Nanobody design against a peptidase A2 domain-containing protein

An arginine, long in reach and positively charged, stood on a helix at one side of the binding site, near a glutamate and a stretch of strand. The target was a peptidase A2 domain-containing protein from the Patescibacteria group, possibly a single domain of it, and the binder was a nanobody of 113 residues. Every structure and outcome here came from computation, and no affinity was measured.

Target sequence: MKFPYLKQPNLLNPQQPWISRPIIPIRISHKNNSLNISALIDSGADFCLFHSEIGRRLDIEIEKGKTLKFFGIEGSPINAHLHLVKIQVIDIDHSVTIPIAFTESPGVVAILGQLGFFDNFRIKFEKDRNIIEVTPVKRK

Starting nanobody: EVQLVESGGGVVQPGGSLRLSCVASRILSRLSWRAWYRQTPGNQRDWLATITNSGATGYADSVKGRFTVSRDNAKNTVYLQMNSLRPEDTALYYCRDTLFHYWGQGTLVTVSS

The predicted pose of the binder on its target:
């Protein structure tokens, strides 16, 4: 399935007021609740990391998940709680249950990382063509 | 659940101005920004402008200098001021939440003499 890159304001460079990011639409589900969100594909992230507000909208009891600590690029600690969440990339008839770490860190929105997401999907980045190709993979 | 409602579309002559509004039905997440798109029949939706929670803005080259996005947080409302309108600006205009994957119904803008 092919998705366009998403344009966002470039806050660091006023000479180029927008930037294209590999953000795709996903449906996330927990029990009987679901939510459609836009999430960044980040091959440099070890985990899928979402802001806890997203988890609360799914009625996830965030604090009951396994506590994890990450370190950001600048070395600041990020505390998170791990939960299993079902995800479906919109327009792909394939759902997987993956671990998602939820955090209150204000710099985090929704990031799809190596563990869980890249374990289940092949990603082809064609930025020059404005295409992200997402293909579910079978694992043994 | 958040609903987004666009309004302010209409018929205007070339060179004219319109102000579009996008009202959110509930308190918005601080995680999400608001964006304007437009669509003509048979084409993909084109990104026009985005405004962040702090008021920083970005524009597509095709509208830079003619369109201005702004916000009124007390009213949960984002605006698109469209000046120097051209016939090629005729489209259905959409407001979108950048985190939650929702589209409004759109508001029609027709630029014709």
């Amino acid at each position: 399935m092919k998705f366009p890159y998403l344009k966002q304001p470039n806050l660091l460079n006023p000479q180029q007021p927008w930037i294209s990011r590999p953000i795709i639409p996903i449906r996330i589900s927990h029990k009987n609740n679901s939510l459609n969100i836009s999430a960044l594909i980040d091959s440099g992230a070890d985990f899928c990391l979402f802001h806890s507000e997203i988890g609360r909208r799914l009625d996830i009891e965030i604090e009951k998940g396994k506590t994890l600590k990450f370190f950001g690029i600048e070395g600041s600690p990020i505390n998170a709680h791990l939960h299993l969440v079902k995800i479906q990339v919109i327009d792909i008839d394939h759902s997987v249950t993956i671990p998602i770490a939820f955090t209150e860190s204000p710099g985090v929105v929704a990031i799809l990382g190596q563990l869980g997401f890249f374990d289940n999907f092949r990603i082809k980045f064609e930025k020059d063509r404005n295409i992200i190709e997402v293909t579910p993979v079978k694992r043994k | 659940e958040v609903q987004l409602v666009e309004s302010g579309g209409g018929v205007v002559q070339p060179g004219g101005s319109l102000r579009l509004s996008c009202v959110a039905s509930r308190i918005l997440s601080r995680l999400s920004w608001r964006a304007w798109y437009r669509q003509t029949p048979g084409n993909q939706r084109d990104w026009l402008a985005t405004i962040t929670n702090s008021g920083a803005t970005g524009y597509a080259d095709s509208v830079k200098g003619r369109f201005t996005v702004s916000r009124d947080n007390a009213k949960n409302t984002v605006y698109l001021q469209m000046n120097s309108l051209r016939p090629e600006d005729t489209a259905l205009y959409y407001c979108r939440d950048t985190l939650f994957h929702y589209w409004g119904q759109g508001t029609l803008v027709t630029v014709s003499s």

Residues are numbered sequentially along each chain, not by an antibody scheme. In the starting model, the nanobody's CDR3 loop ran along the target's N36, I37 and S38 and reached that arginine, R57. From CDR1, S29 and L31 met the target's E53, while W33 lay against its Q8 and P9. Framework residue W47 rested on the target's K7 and W18. A script chose the mutations, and each candidate was compared with the working design, the best one up to that point.

1. The candidate with L31A in CDR1 and L99Y in CDR3 was predicted to impair binding severely. L31 had rested against the target's H51 and E53. L99 had touched the target's I54 and V109 while forming a backbone hydrogen bond with S38. The candidate could not be placed reliably on the target. Alanine may have left a gap, or tyrosine may have crowded the strand, but the two effects could not be separated.

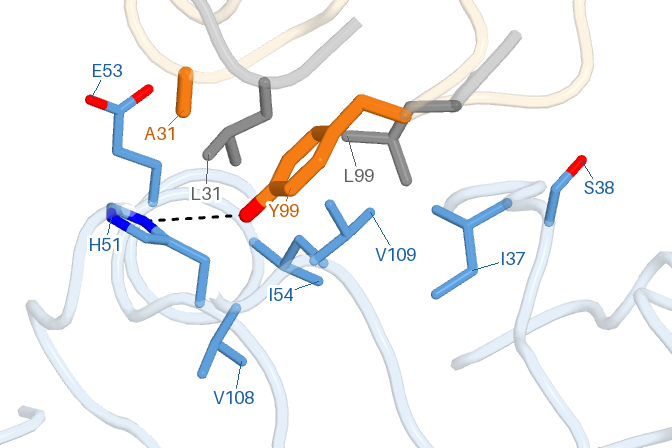
L99Y and L31A near the target's S38, H51, E53, I54 and V109, with old side chains in gray, new ones in orange and target residues in blue. Dashes in these pictures mark polar contacts in a single prediction; only those that persist from model to model count as bonds in the text.

2. For L31F together with G58S in CDR2, the predicted effect was strongly negative. Phenylalanine put a rigid ring where leucine had fitted against the target's H51 and E53, and serine added a side chain where glycine had only grazed the target's P9 and P17. No dependable complex emerged, and either mutation could have been responsible. The starting nanobody remained the working design.

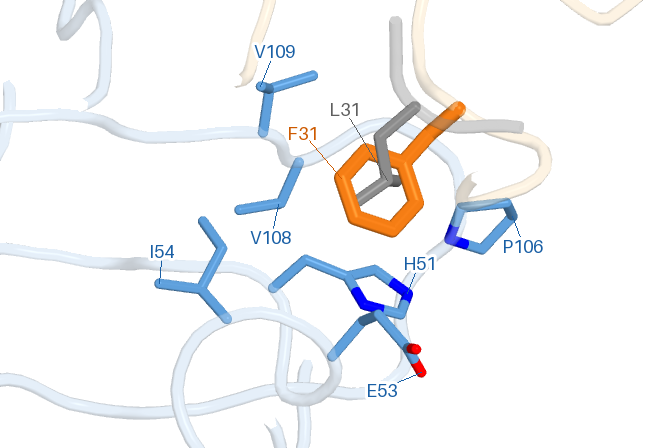
L31F beside the target's H51, E53, I54 and V109.

3. F100Y, in CDR3, was predicted to improve binding greatly. Phenylalanine had lain against the target's I37 and R57. Tyrosine kept those contacts, reached I54 and formed hydrogen bonds to E53 and R57, while the nanobody's Y102 also gained a hydrogen bond to R57. A ring tipped with a hydroxyl seemed well suited to a patch where isoleucines bordered charged side chains. This candidate became the working design.

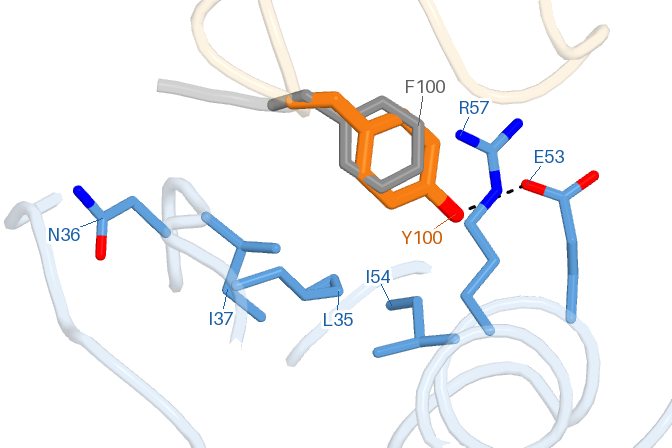
F100Y among the target's I37, E53, I54 and R57.

4. G58S on its own had a large negative predicted effect. Glycine's faint contact with the target's P9 and P17 gave way to an uncertain placement of the whole nanobody. So little contact did not explain the loss, but glycine allows backbone angles and close approaches that other residues resist, and CDR2 may have needed that freedom. This mutation might also have been enough to account for candidate 2.

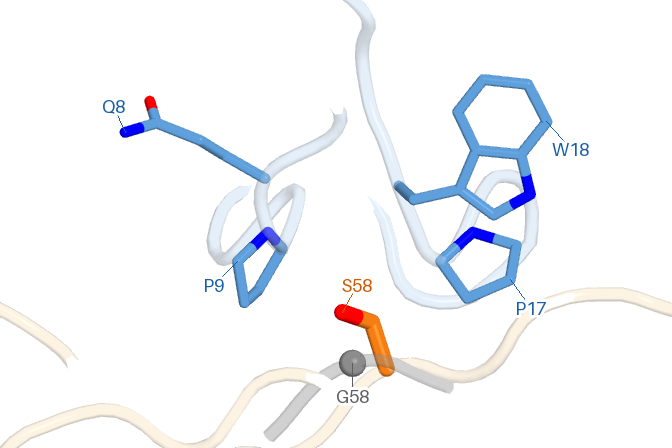
G58S near the target's Q8, P9, P17 and W18.

5. Combining T98I and Y100D in CDR3 was predicted to impair binding heavily. T98 had hydrogen-bonded to the target's S38 through its backbone, and Y100 had bridged I37, I54, E53 and R57. The model found no trustworthy arrangement for the candidate. Aspartate removed the ring and could have brought a negative charge near E53, a plausible cause, although T98I was not tested alone.

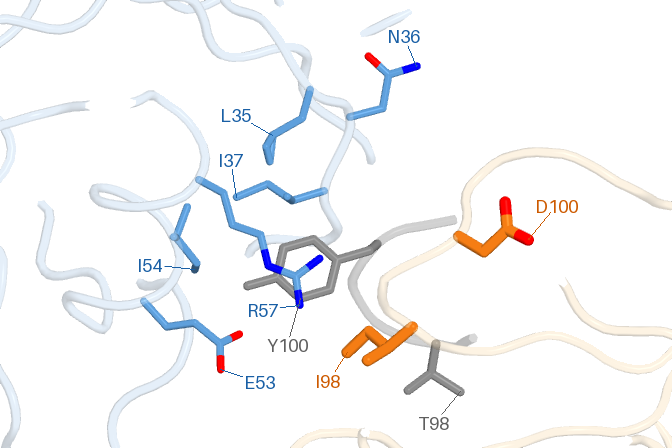
Y100D and T98I laid onto the earlier design's pose, with the target's I37, E53, I54 and R57.

6. With W33A in CDR1 and H101L in CDR3, the predicted effect was negative. Tryptophan had covered the target's Q8 and P9, whereas alanine made no lasting contact. Leucine kept histidine's contacts with the target's P25, N36 and I37, and touched S38 where histidine had hydrogen-bonded to it. The bond from the nanobody's Y102 to R57 also disappeared. Losing the broad tryptophan surface was a likely cost, but this pair alone could not establish that.

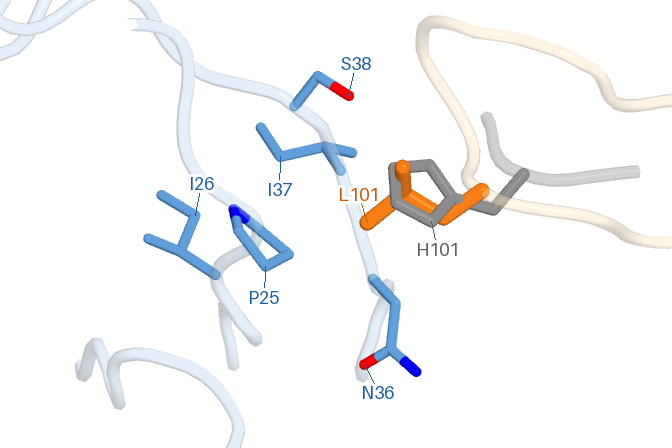
H101L against the target's P25, N36, I37 and S38.

7. L31H, in CDR1, was predicted to impair binding sharply. With histidine replacing the leucine that had lain against the target's H51 and E53, the complex could no longer be modelled with confidence. A polar ring might seem a good partner for glutamate, yet the position appeared to prefer leucine's shape and nonpolar surface. That reading also fitted the earlier candidates containing alanine or phenylalanine here.

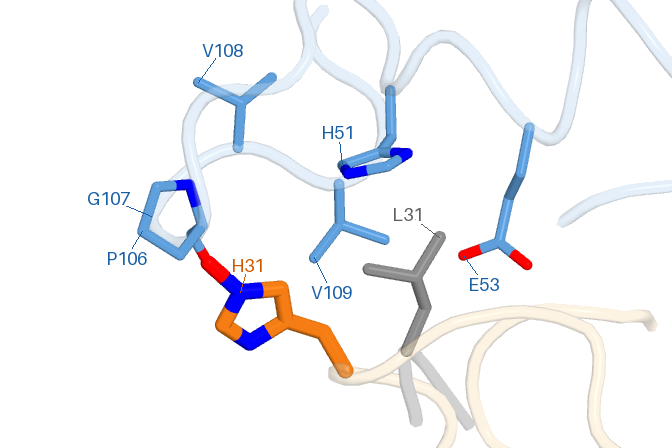
L31H near the target's H51, E53, V108 and V109.

8. A large negative effect was predicted for W33V in CDR1 paired with Y102W in CDR3. Valine offered much less surface than tryptophan to the target's Q8 and P9, and the bulkier residue at 102 lacked the hydroxyl suited to bonding with the target's R57. The nanobody's position became uncertain. Neither mutation could be blamed individually, and the working design still carried only F100Y.

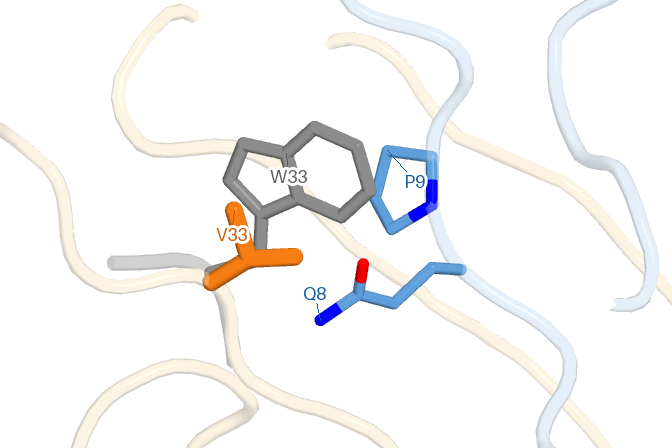
W33V beside the target's Q8 and P9.

9. S29G, in CDR1, had a strongly negative predicted effect. Serine had hydrogen-bonded to the target's E53, and glycine made no persistent contact. The nanobody's Y100 also lost its bond to E53 and its contact with I54, and framework residue K64 left the target's P17. A backbone hydrogen bond gained between H101 and the target's N36 did not compensate. The small serine probably helped hold both CDR1 and CDR3 against the helix.

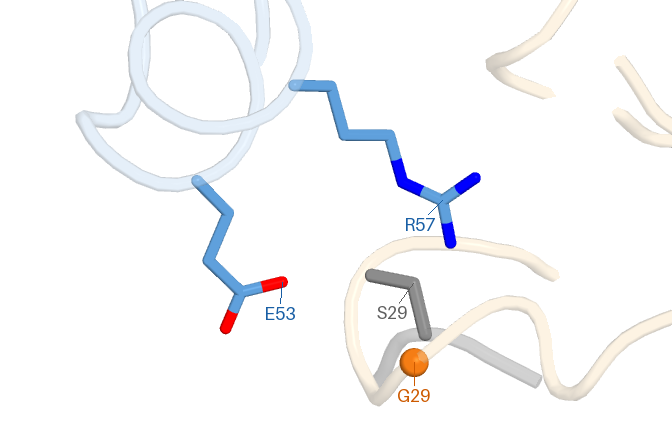
S29G with the target's E53 and R57.

10. S29W in CDR1 and L99D in CDR3 were together predicted to impair binding severely. The first replaced a small hydrogen-bonding partner of the target's E53 with a bulky ring. The second put a charge where leucine had touched the target's V109, beside the backbone bond to S38. No reliable binding mode was found, and crowding or the burial of a charge could each have explained it.

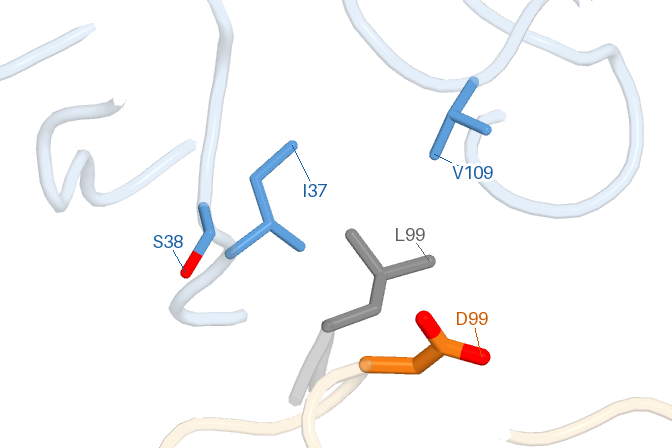
L99D laid onto the earlier design's pose, near the target's I37, S38 and V109.

11. Y59V, in CDR2, was predicted to improve binding. Tyrosine had only brushed the target's P17 and W18, and valine stayed in faint contact with W18. Elsewhere, the nanobody's H101 gained a backbone hydrogen bond with the target's N36, and K64 lost contact with P17. The same two shifts had accompanied S29G, so they offered no clear explanation, and the benefit may have been indirect. Y59V joined F100Y in the working design.

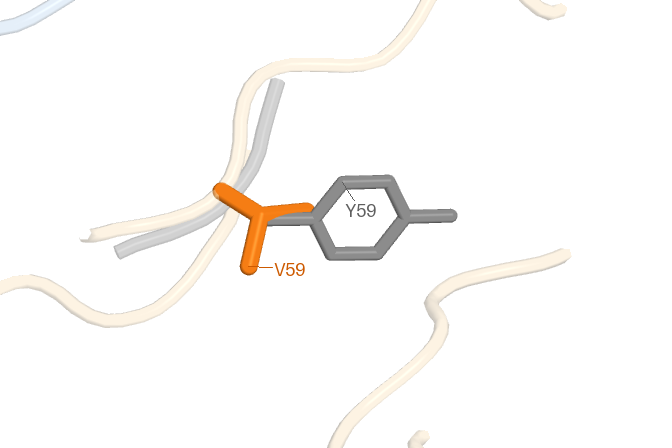
Y59V, with no target residue close enough to be drawn.

12. For Y102R, in CDR3, the predicted effect was negative. In this working design, tyrosine made only marginal contact with the target's R57. The new arginine placed its own positive charge close to R57, so repulsion was a reasonable inference, possibly added to the cost of losing the tyrosine itself.

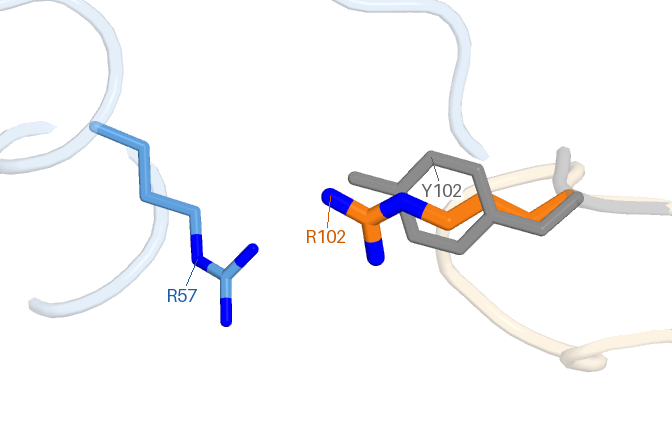
Y102R next to the target's R57.

13. T98D, in CDR3, was predicted to leave binding essentially unchanged. Aspartate kept threonine's hydrogen bond to the target's S38, understandably, since that bond used the nanobody's backbone. Nearby, H101 exchanged its backbone bond with the target's N36 for a hydrogen bond to the backbone of S38. The working design kept threonine.

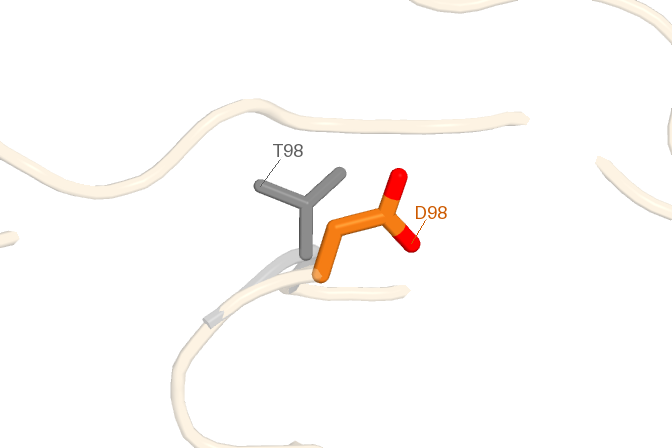
T98D, with no target residue near enough to be shown.

14. T98D combined with H101L had a positive predicted effect. D98 retained the backbone bond to the target's S38. Leucine gave up histidine's hydrogen bonds to N36 and S38 but lay against P25, N36, I37 and S38, where a nonpolar side chain plausibly suited the proline and isoleucine. Since T98D alone had been neutral, the gain pointed to H101L, at least alongside D98. It also cast suspicion on W33A in candidate 6, although the backgrounds differed. Both mutations entered the working design.

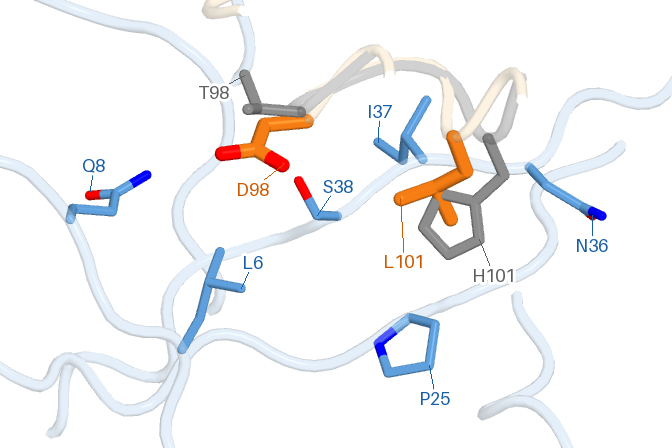
H101L and T98D with the target's P25, N36, I37 and S38.

15. Y100V, in CDR3, was predicted to impair binding drastically. Tyrosine had been touching the target's L35, I37, I54 and R57 and hydrogen-bonding to E53 and R57. With valine, the model could not settle on a convincing complex. A short nonpolar side chain presumably could neither span this patch nor satisfy its charged residues.

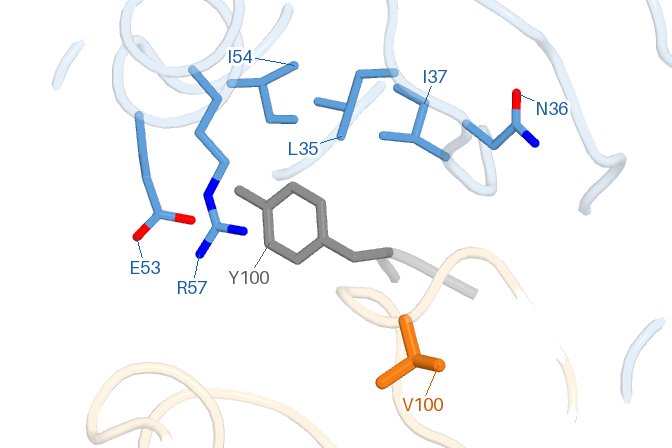
Y100V laid onto the earlier design's pose, among the target's L35, I37, E53, I54 and R57.

16. The predicted effect of Y102F, in CDR3, was strongly negative. Tyrosine had only skimmed the target's R57, while phenylalanine made no consistent contact and the whole nanobody shifted. Its L31 lost the target's E53, W33 lost P9, and W47 moved from K7 to P9, while L99 gained I37. The hydroxyl may have helped orient the nanobody, though its faint contact did not explain so large a change.

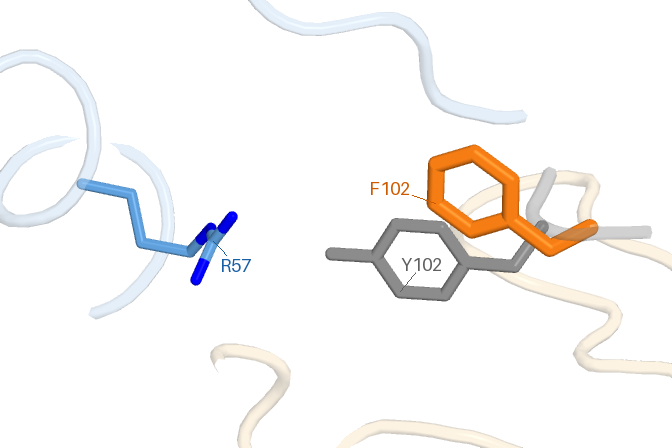
Y102F near the target's R57.

17. L101F, in CDR3, was predicted to impair binding greatly. Phenylalanine touched the same target residues as leucine, P25, N36, I37 and S38, but framework residue D61 lost its contact with the target's W18. The local contacts did not account for the result. The larger ring may have fitted less snugly and disturbed the far side of the interface.

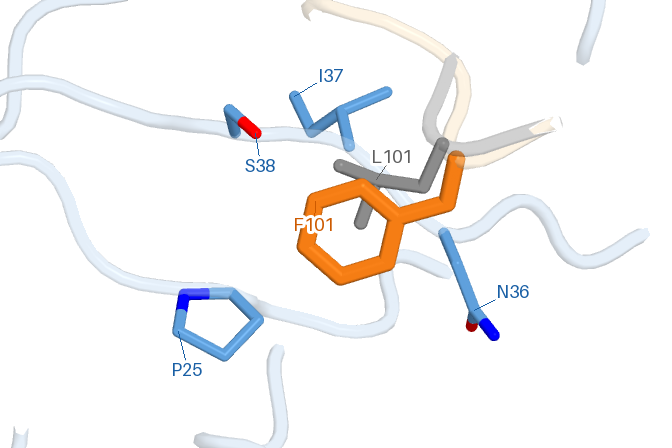
L101F against the target's P25, N36, I37 and S38.

18. D98S, in CDR3, had a large negative predicted effect. Aspartate had bonded to the target's S38 through its backbone, as serine could in principle have done, yet the candidate had no dependable placement. The contacts left this unexplained. Since threonine and aspartate had both been tolerated, they may have supported a loop shape that serine did not.

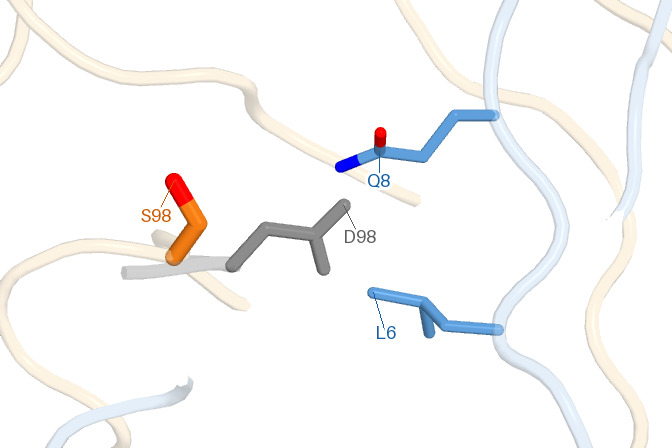
D98S laid onto the earlier design's pose, with the target's L6 and Q8.

The best design overall was candidate 14, carrying Y59V, T98D, F100Y and H101L. Its interface was modelled with confidence, and it was predicted to bind far better than the starting nanobody.

Final nanobody: EVQLVESGGGVVQPGGSLRLSCVASRILSRLSWRAWYRQTPGNQRDWLATITNSGATGVADSVKGRFTVSRDNAKNTVYLQMNSLRPEDTALYYCRDDLYLYWGQGTLVTVSS

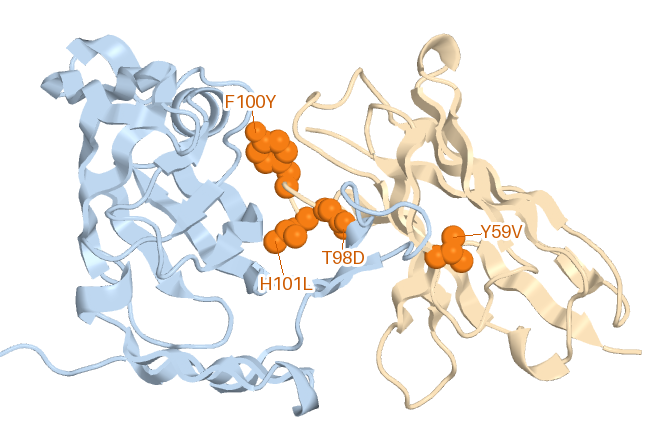
The whole final complex, with the target in pale blue, the nanobody in pale orange and the side chains that differ from the start as orange spheres.

Against this target, the predictions favored a CDR3 that followed the strand, with the backbones of residues 98 and 99 bonded to the target's S38 and L99 against V109. They favored tyrosine at 100, offering a ring to the target's isoleucines and a hydroxyl to E53 and R57, and leucine at 101 over P25 and I37. In CDR1, they favored a small hydrogen-bonding serine at 29 and leucine at 31, both facing E53, and probably the broad W33 over Q8 and P9. W47, T50, T52 and D61 completed the interface around the target's K7, P9 and W18 but were never varied.

Positions with little side-chain contact mattered too, with glycine preferred at 58, valine at 59, aspartate or threonine at 98 and tyrosine at 102. The predictions argued against shortening residue 100, enlarging L101 to phenylalanine, removing the hydroxyl at 29 or 102, and bringing a positive charge close to the target's R57.